The target is the multi-ubiquitin domain-containing protein from Hyphomicrobiales.

Target sequence: MANPNADTVEIFVNTQPHHVSKGEISHADLVKIAYGVVGEEVRGYSVTYERGPNPDKPDDVLPFGGSIKVKKDMRFDVFPTGRS

Starting design, a 76-residue minibinder: MRERLYRLGEELARAFEAAYPEEAKSMSHIELMEVGMDSIDEAVRIMRRRGIVNDENAFAIVMQSFLRYIRRRRAQ

Modelled complex:
Amino acid sequence: MANPNADTVEIFVNTQPHHVSKGEISHADLVKIAYGVVGEEVRGYSVTYERGPNPDKPDDVLPFGGSIKVKKDMRFDVFPTGRS
Amino acid sequence: MRERLYRLGEELARAFEAAYPEEAKSMSHIELMEVGMDSIDEAVRIMRRRGIVNDENAFAIVMQSFLRYIRRRRAQ
Repeated sequence: MANPNADTVEIFVNTQPHHVSKGEISHADLVKIAYGVVGEEVRGYSVTYERGPNPDKPDDVLPFGGSIKVKKDMRFDVFPTGRS
Repeated sequence: MRERLYRLGEELARAFEAAYPEEAKSMSHIELMEVGMDSIDEAVRIMRRRGIVNDENAFAIVMQSFLRYIRRRRAQ
């Protein structure tokens, strides 16, 4: 069996390392990684990133329904949107 | 627009650091997010009620700014 991480990069989600496929990662993917949440409840979570692929705006929000190209050592913060 | 939200995040983080300097240095990432959630939620609610902001990503922007300030301070 080939190494399952052969085409992956290391990123950090809530400070924890994760290996994800090269290419794009979605808001929904990151919520699933961080909280195990899928489906309609994903909308209740926010995602931000640092060290992103756009040198003009490497730190930004990844909005619900959005995706972004993965870059090695990107830092994602994933959290419930508000408490009220 | 977003400039006000970034300033709010930094102001909230600065206030937290001033009140709880040892916690600002040593709290885990998850603990900082929990602290940020409480204060940010209230601040964003007030700004929306007053019509100052209507960006649907306001909470996320303020949280990013809050966490980023603390990280930068820890690196100094």

In what follows, the structures and the effects on binding are all computed inferences; none was observed in an experiment.

### Design 1: A60K

A60K, a single substitution in helix 4 of the binder, is predicted to bind far worse than the starting design. A60 is a small nonpolar residue that packed against target V61 and F79. In the model, K60 still lay against both and also reached target S46, so the substitution added a contact at its own position. Elsewhere, the salt bridge between binder D38 and target R83 was lost. The likely problem is the placing of a charged side chain against two nonpolar target residues, a cost that a tally of contacts does not show. A60 was kept.

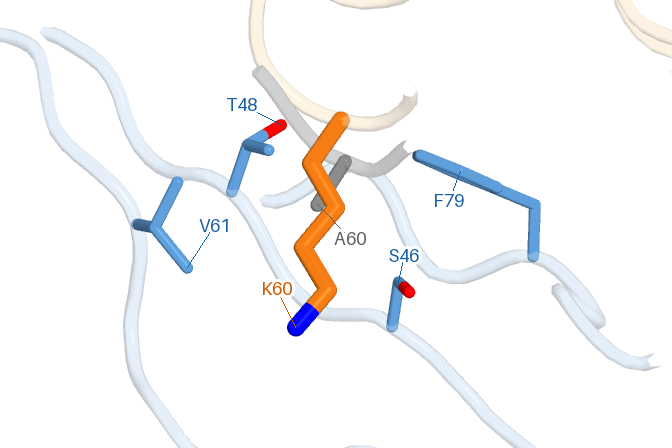
Close-up of A60K, with the old side chain in gray, the new one in orange and target residues S46, T48, V61 and F79 in blue. Each close-up shows one of several predicted models, with close polar atoms joined by dashes; some don't hold up in repeat predictions, and the text doesn't count them.

### Design 2: Q64R

Q64R, also in helix 4, scores below the starting design, a plain predicted loss. Q64 packed on target T48, and its side chain hydrogen-bonded to the backbone of target Y49. R64 stayed against T48 but gave up that hydrogen bond, forming a salt bridge with target D59 instead. At the same time, binder R68 lost its own salt bridge with D59. The new arginine therefore seems to have replaced an existing charge pairing rather than added one, while the polar contact with Y49 disappeared. Q64 stayed in the working design.

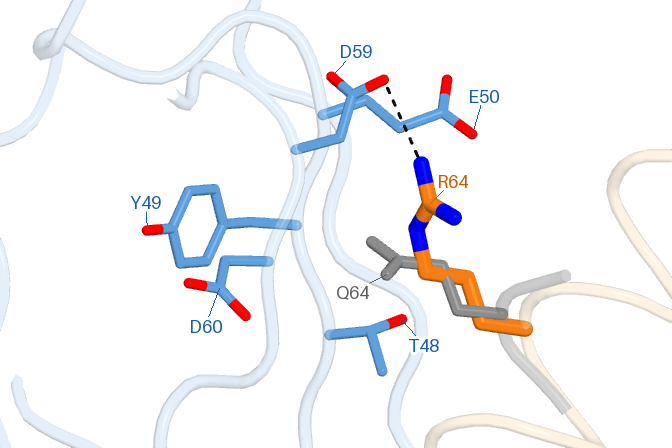
Close-up of Q64R beside target residues T48, Y49, E50, D59 and D60.

### Design 3: I30L + D38P + D41A + R45E

The combination I30L + D38P + D41A + R45E, all in helix 3, is predicted to bind better than the starting design. L30 had only marginal contact with the target, at N14 and Y35, much as I30 had at N14 alone. D38 had packed on target R83 and formed a salt bridge with it; P38 had no lasting contact. A41 still packed on target G82, as D41 had. The clearest addition was at position 45, where R45 had touched nothing steadily and E45 packed on target S84 and hydrogen-bonded to it. That new polar contact may have helped, but the four substitutions were not separated, so none can be credited alone. All four were carried forward, and this became the working design.

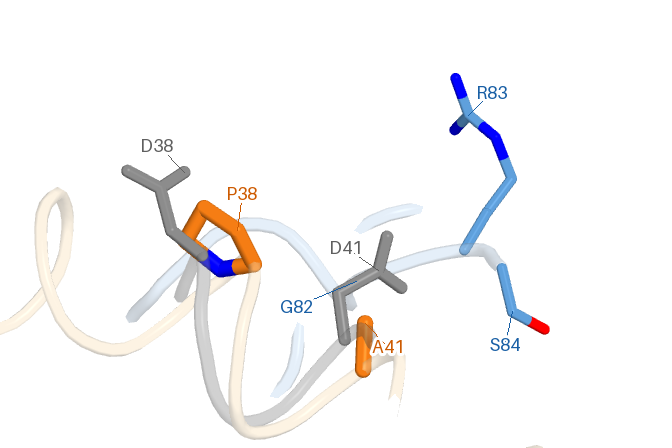
Close-up of D41A and D38P beside target residues G82, R83 and S84.

### Design 4: A41D + E56P + I61A + M63I

For A41D + E56P + I61A + M63I, predicted affinity is far lower than for the working design. The substitutions span helix 3, the loop before helix 4, and helix 4 itself. In the working design, A41 packed on target G82, I61 on target V61 and M63 on target F79, while E56 had no steady contact. The new complex could not be modelled reliably, so there are no new contacts to compare. Trimming I61 to alanine would leave less nonpolar surface for V61, which may have contributed, but the loss cannot be assigned to any one of the four. None was kept.

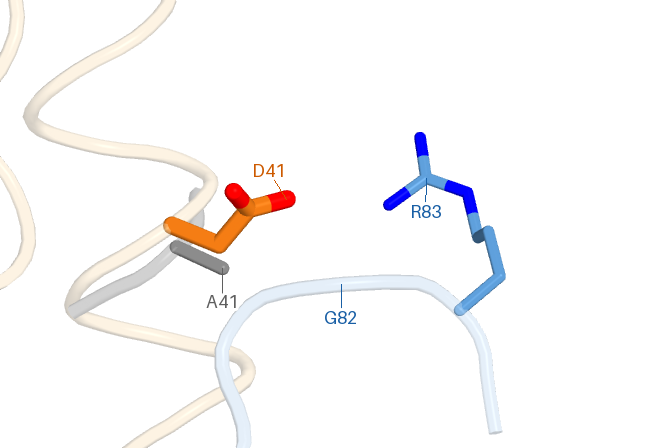
Close-up of A41D beside target residues G82 and R83.

### Design 5: Y6Q + N57D + F59M + R68K

Y6Q + N57D + F59M + R68K together are predicted to bind worse than the working design. F59, in helix 4, had packed on target F79, T81 and G82; M59 held only T81. The other positions changed less. D57, in the loop, still packed on target V61, and K68 kept the salt bridge with target D59 while also packing on E50. Y6, in helix 1, had only grazed D59, and Q6 did not touch the target steadily. Around them, binder M33 lost target D77, A41 lost G82, and M37 exchanged P80 for F79. Loss of the aromatic ring at position 59 is a plausible contributor, though the combination does not isolate it. The working design was unchanged.

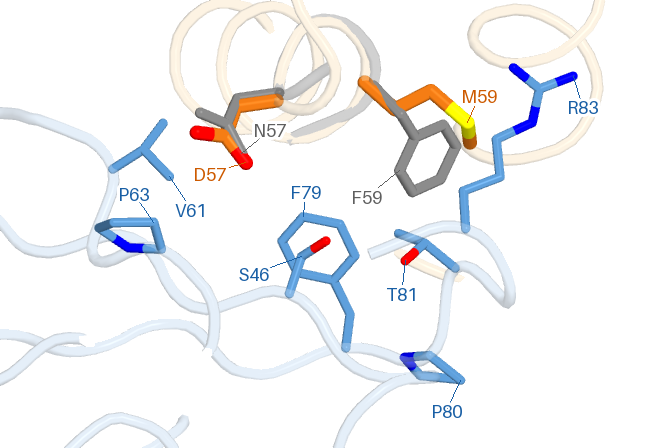
Close-up of F59M and N57D beside target residues S46, V61, P63, F79, P80, T81 and R83.

### Design 6: S26T + H29I + A41D + Q64S

S26T + H29I + A41D + Q64S brought a large predicted loss against the working design. Before the change, H29 in helix 3 packed on target N14 and T15 and hydrogen-bonded to D77. Q64 packed on T48 and hydrogen-bonded to the backbone of Y49, A41 lay against G82, and S26 in helix 2 made no steady contact. No dependable model of the new complex was obtained, so what replaced these contacts is unknown. One likely cost is at position 29, because an isoleucine side chain cannot hydrogen-bond to D77 as histidine did. How much each substitution contributed remains open, and all four were dropped.

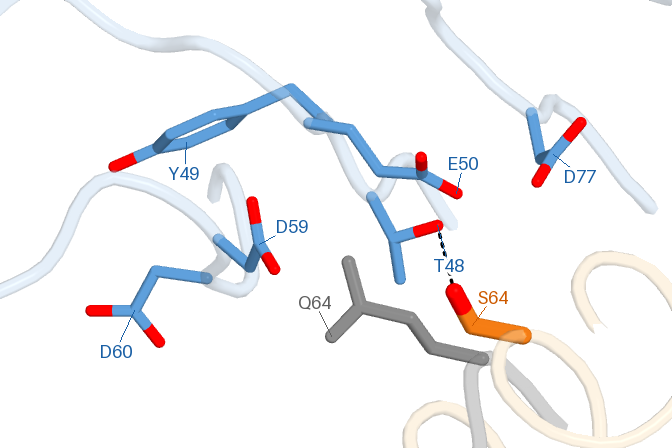
Close-up of Q64S beside target residues T48, Y49, E50, D59, D60 and D77.

### Design 7: L30F + E45Q + N57D + F59W

L30F + E45Q + N57D + F59W scores far below the working design. The two substitutions nearest the middle of the sequence's second half altered little on paper: W59 packed on target F79, T81 and G82 just as F59 had, and D57 remained against V61. In helix 3, Q45 lost both the hydrogen bond and the packing that E45 had made with target S84, and F30 lost the marginal contacts of L30 with N14 and Y35. M33 also came away from D77, while binder R72 gained a salt bridge with D59. The missing contact at S84 may account for part of the drop, but four simultaneous changes leave the cause unresolved. The working design stood.

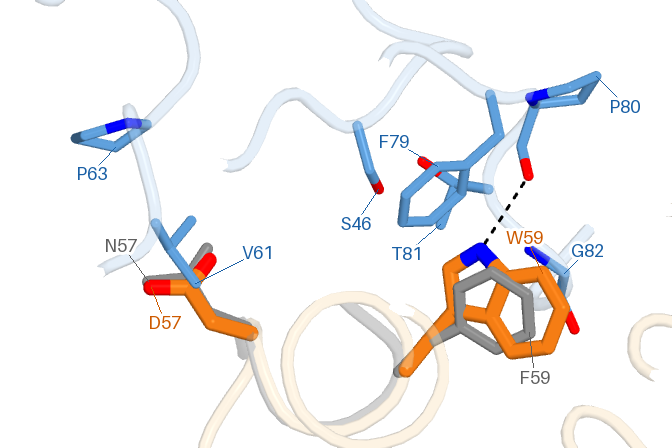
Close-up of F59W and N57D beside target residues S46, V61, P63, F79, P80, T81 and G82.

### Design 8: F59Y

F59Y, made alone in helix 4, is predicted to bind worse than the working design. Both F59 and Y59 packed on target F79, T81 and G82, so the listed contacts do not explain the difference. Tyrosine keeps the aromatic ring but adds a polar hydroxyl, and no hydrogen bond to the target appeared in the model to repay it. A cost for that added polarity is a reasonable inference, no more. F59 was retained.

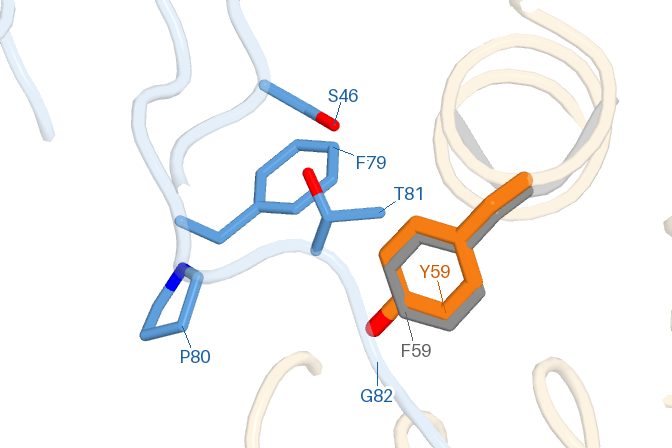
Close-up of F59Y beside target residues S46, F79, P80, T81 and G82.

### Design 9: N57S + A60V + R68K + R71N

With N57S + A60V + R68K + R71N, predicted affinity is far lower than in the working design. N57, in the loop, had packed on target V61, and A60 on V61 and F79. Further along helix 4, R68 formed a salt bridge with target D59, and R71 another with E50. The model of the new complex was too uncertain for its contacts to be read. R71N removes a positive charge that had been paired with acidic E50, which probably hurt, but the effects of the other three substitutions cannot be separated from it. The working design was left as it was.

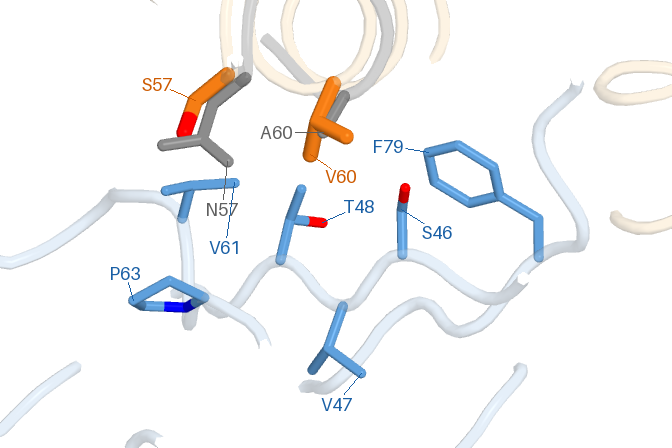
Close-up of A60V and N57S beside target residues S46, V47, T48, V61, P63 and F79.

### Design 10: Y6F + M33Q + E45W + R71H

Y6F + M33Q + E45W + R71H is predicted to bind far worse than the working design, even though one position gained contacts. M33, in helix 3, had packed on target D77 and F79. Q33 kept F79 and formed hydrogen bonds with N14, Y35 and the backbone of V78. Against this, W45 lost E45's hydrogen bond and packing at S84, H71 lost R71's salt bridge with E50, and F6 lost Y6's faint contact with D59. Binder A60 also moved off F79. The new hydrogen bonds apparently did not make up for what was lost elsewhere, although the combination does not show how Q33 would fare alone. No substitution was adopted.

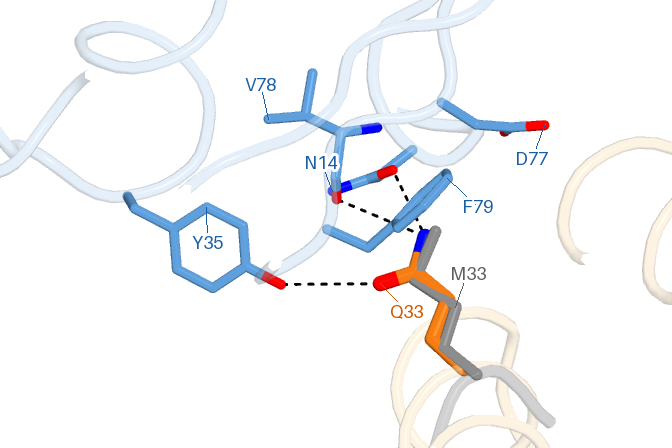
Close-up of M33Q beside target residues N14, Y35, D77, V78 and F79.

### Design 11: L67I

L67I, in helix 4, left predicted affinity essentially unchanged relative to the working design. L67 had made only slight contact with target D77, and I67 did the same. Binder M33 no longer packed on D77, with no evident predicted penalty. Leucine and isoleucine are nonpolar and equal in size, which fits the neutral result at a position that touches the target so lightly. With nothing gained, L67 was kept.

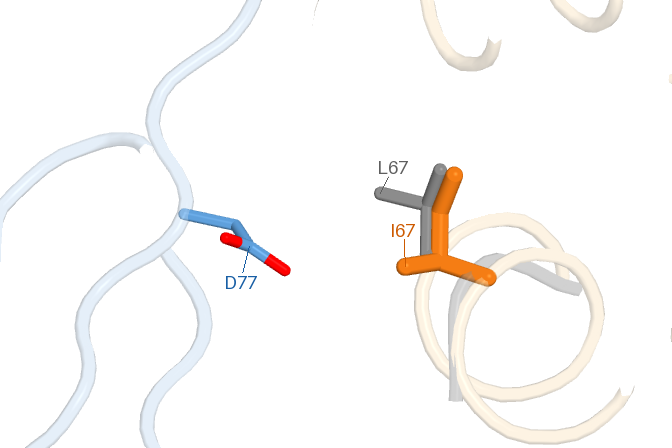
Close-up of L67I beside target residue D77.

### Design 12: M33I

M33I, a lone substitution in helix 3, scores above the working design, a plain predicted gain. M33 had packed on target D77 and F79; I33 packed on F79 only. The improvement therefore came with one contact fewer. The contact given up was between a nonpolar side chain and a charged residue, so losing it may have cost little, while the nonpolar match with F79 remained. I33 was carried forward, joining L30, P38, A41 and E45 in the new working design.

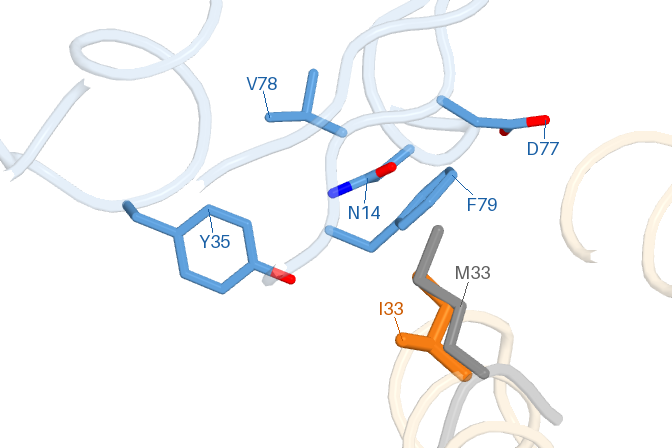
Close-up of M33I beside target residues N14, Y35, D77, V78 and F79.

### Design 13: L30Y

L30Y, one helical turn from I33 in helix 3, is predicted to bind better than the working design. L30 had packed only on target N14. Y30 packed on N14 and Y35, hydrogen-bonded to N14, and formed another hydrogen bond with the backbone of A34. Binder A60 lost its contact with V61 but stayed on F79. Tyrosine offers both an aromatic ring and a polar hydroxyl, and the gain probably reflects the use of both at this mixed site. Y30 entered the working design.

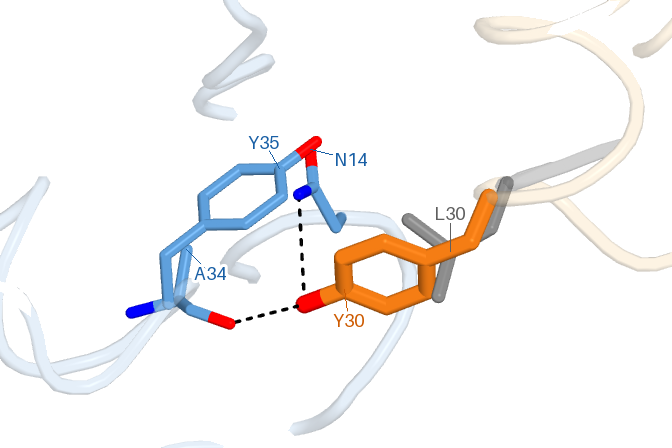
Close-up of L30Y beside target residues N14, A34 and Y35.

### Design 14: R71I

R71I, near the end of helix 4, carries a large predicted loss against the working design. R71 had formed a salt bridge with target E50 and packed on target R75, despite the like charge there. I71 made no steady contact with the target. Removing the unfavorable proximity to R75 evidently did not compensate in the prediction; the loss of the charge pairing with E50 is the likely reason. R71 was kept.

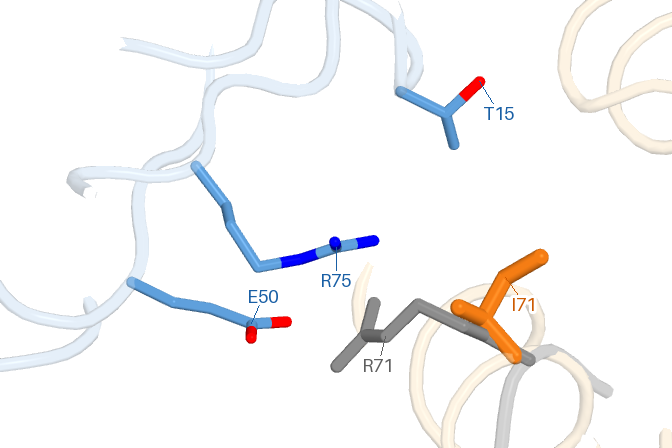
Close-up of R71I beside target residues T15, E50 and R75.

### Design 15: Y30F

Y30F, in helix 3, is predicted to bind worse than the working design. F30 still packed on target Y35, but the packing on N14 and the hydrogen bonds to N14 and the backbone of A34 were gone. Phenylalanine differs from tyrosine only in lacking the hydroxyl, so the result suggests that the polar group matters here as well as the ring. Y30 remained in place.

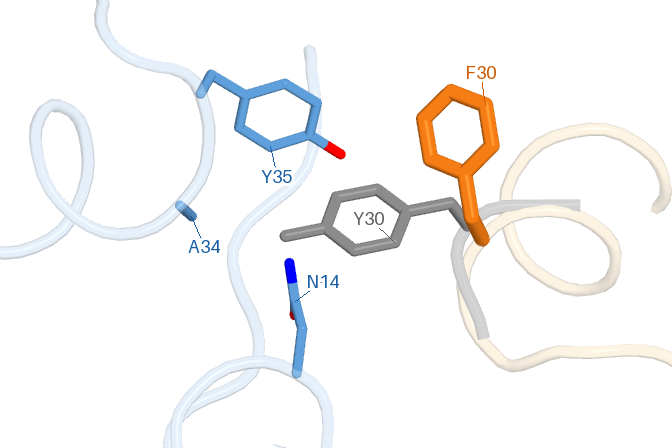
Close-up of Y30F beside target residues N14, A34 and Y35.

### Design 16: A60K

A60K, the substitution of Design 1 now placed in the improved background, scores far below the working design. A60 packed on target F79; K60 packed on S46, V61 and F79. Elsewhere, binder H29 lost its hydrogen bond to N14, and A41 lost its packing on G82. As before, more contact at position 60 came with much lower predicted affinity, consistent with a cost for setting a charge among nonpolar residues. A60 was kept.

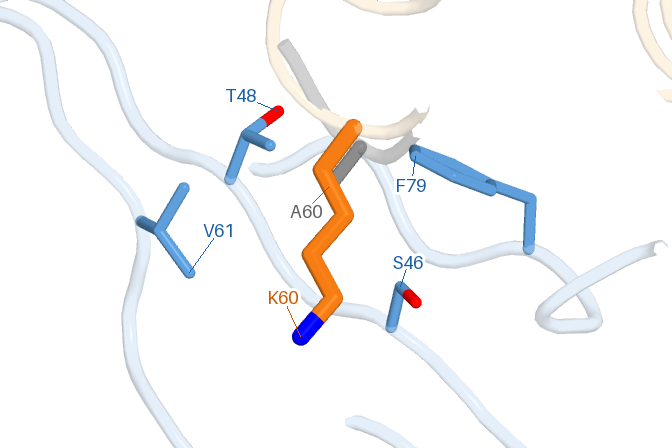
Close-up of A60K beside target residues S46, T48, V61 and F79.

### Final design and lessons

The best design overall was the one that introduced Y30. It differs from the start by I30Y, M33I, D38P, D41A and R45E, and is predicted to bind far better.

Final design: MRERLYRLGEELARAFEAAYPEEAKSMSHYELIEVGMPSIAEAVEIMRRRGIVNDENAFAIVMQSFLRYIRRRRAQ

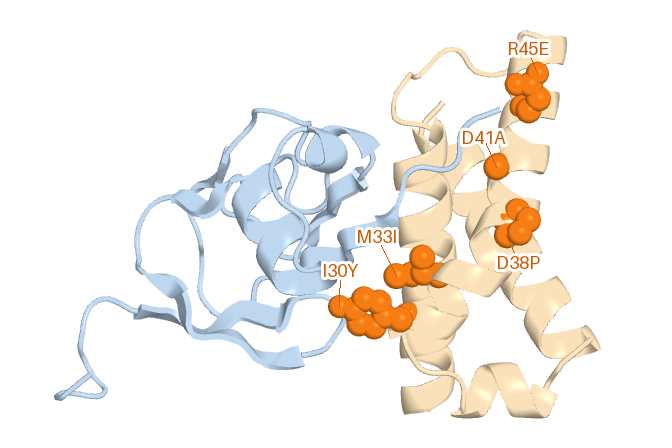
The whole final complex, with the target in pale blue, the binder in pale orange and the side chains that differ from the start as orange spheres.

The predictions favor a binder that meets target F79 with nonpolar side chains of fitting size. Position 60 wants a small one: alanine was favored, and lysine was strongly disfavored in both backgrounds. Position 59 wants phenylalanine; tyrosine alone was worse, and methionine and tryptophan appeared only in losing combinations. At position 33, isoleucine was preferred to methionine, while glutamine was never tested alone.

Around N14, A34 and Y35, position 30 wants an aromatic side chain with a hydroxyl, since tyrosine outscored both leucine and phenylalanine. Position 64 favors glutamine, which reaches the Y49 backbone, over arginine. Position 71 needs a positive charge facing E50: isoleucine cost a great deal, and asparagine and histidine occurred only in combinations that lost.

Other lessons are less certain. Glutamate at position 45, contacting S84, and alanine at position 41, against G82, arrived in a successful group, and later replacements of either came only in losing groups. The separate effects of positions 29, 57 and 68 remain unresolved, and leucine and isoleucine were equivalent at position 67. What to avoid, on these predictions, is charge against V61 and F79, loss of the pairing with E50, and judging a substitution by its number of contacts alone.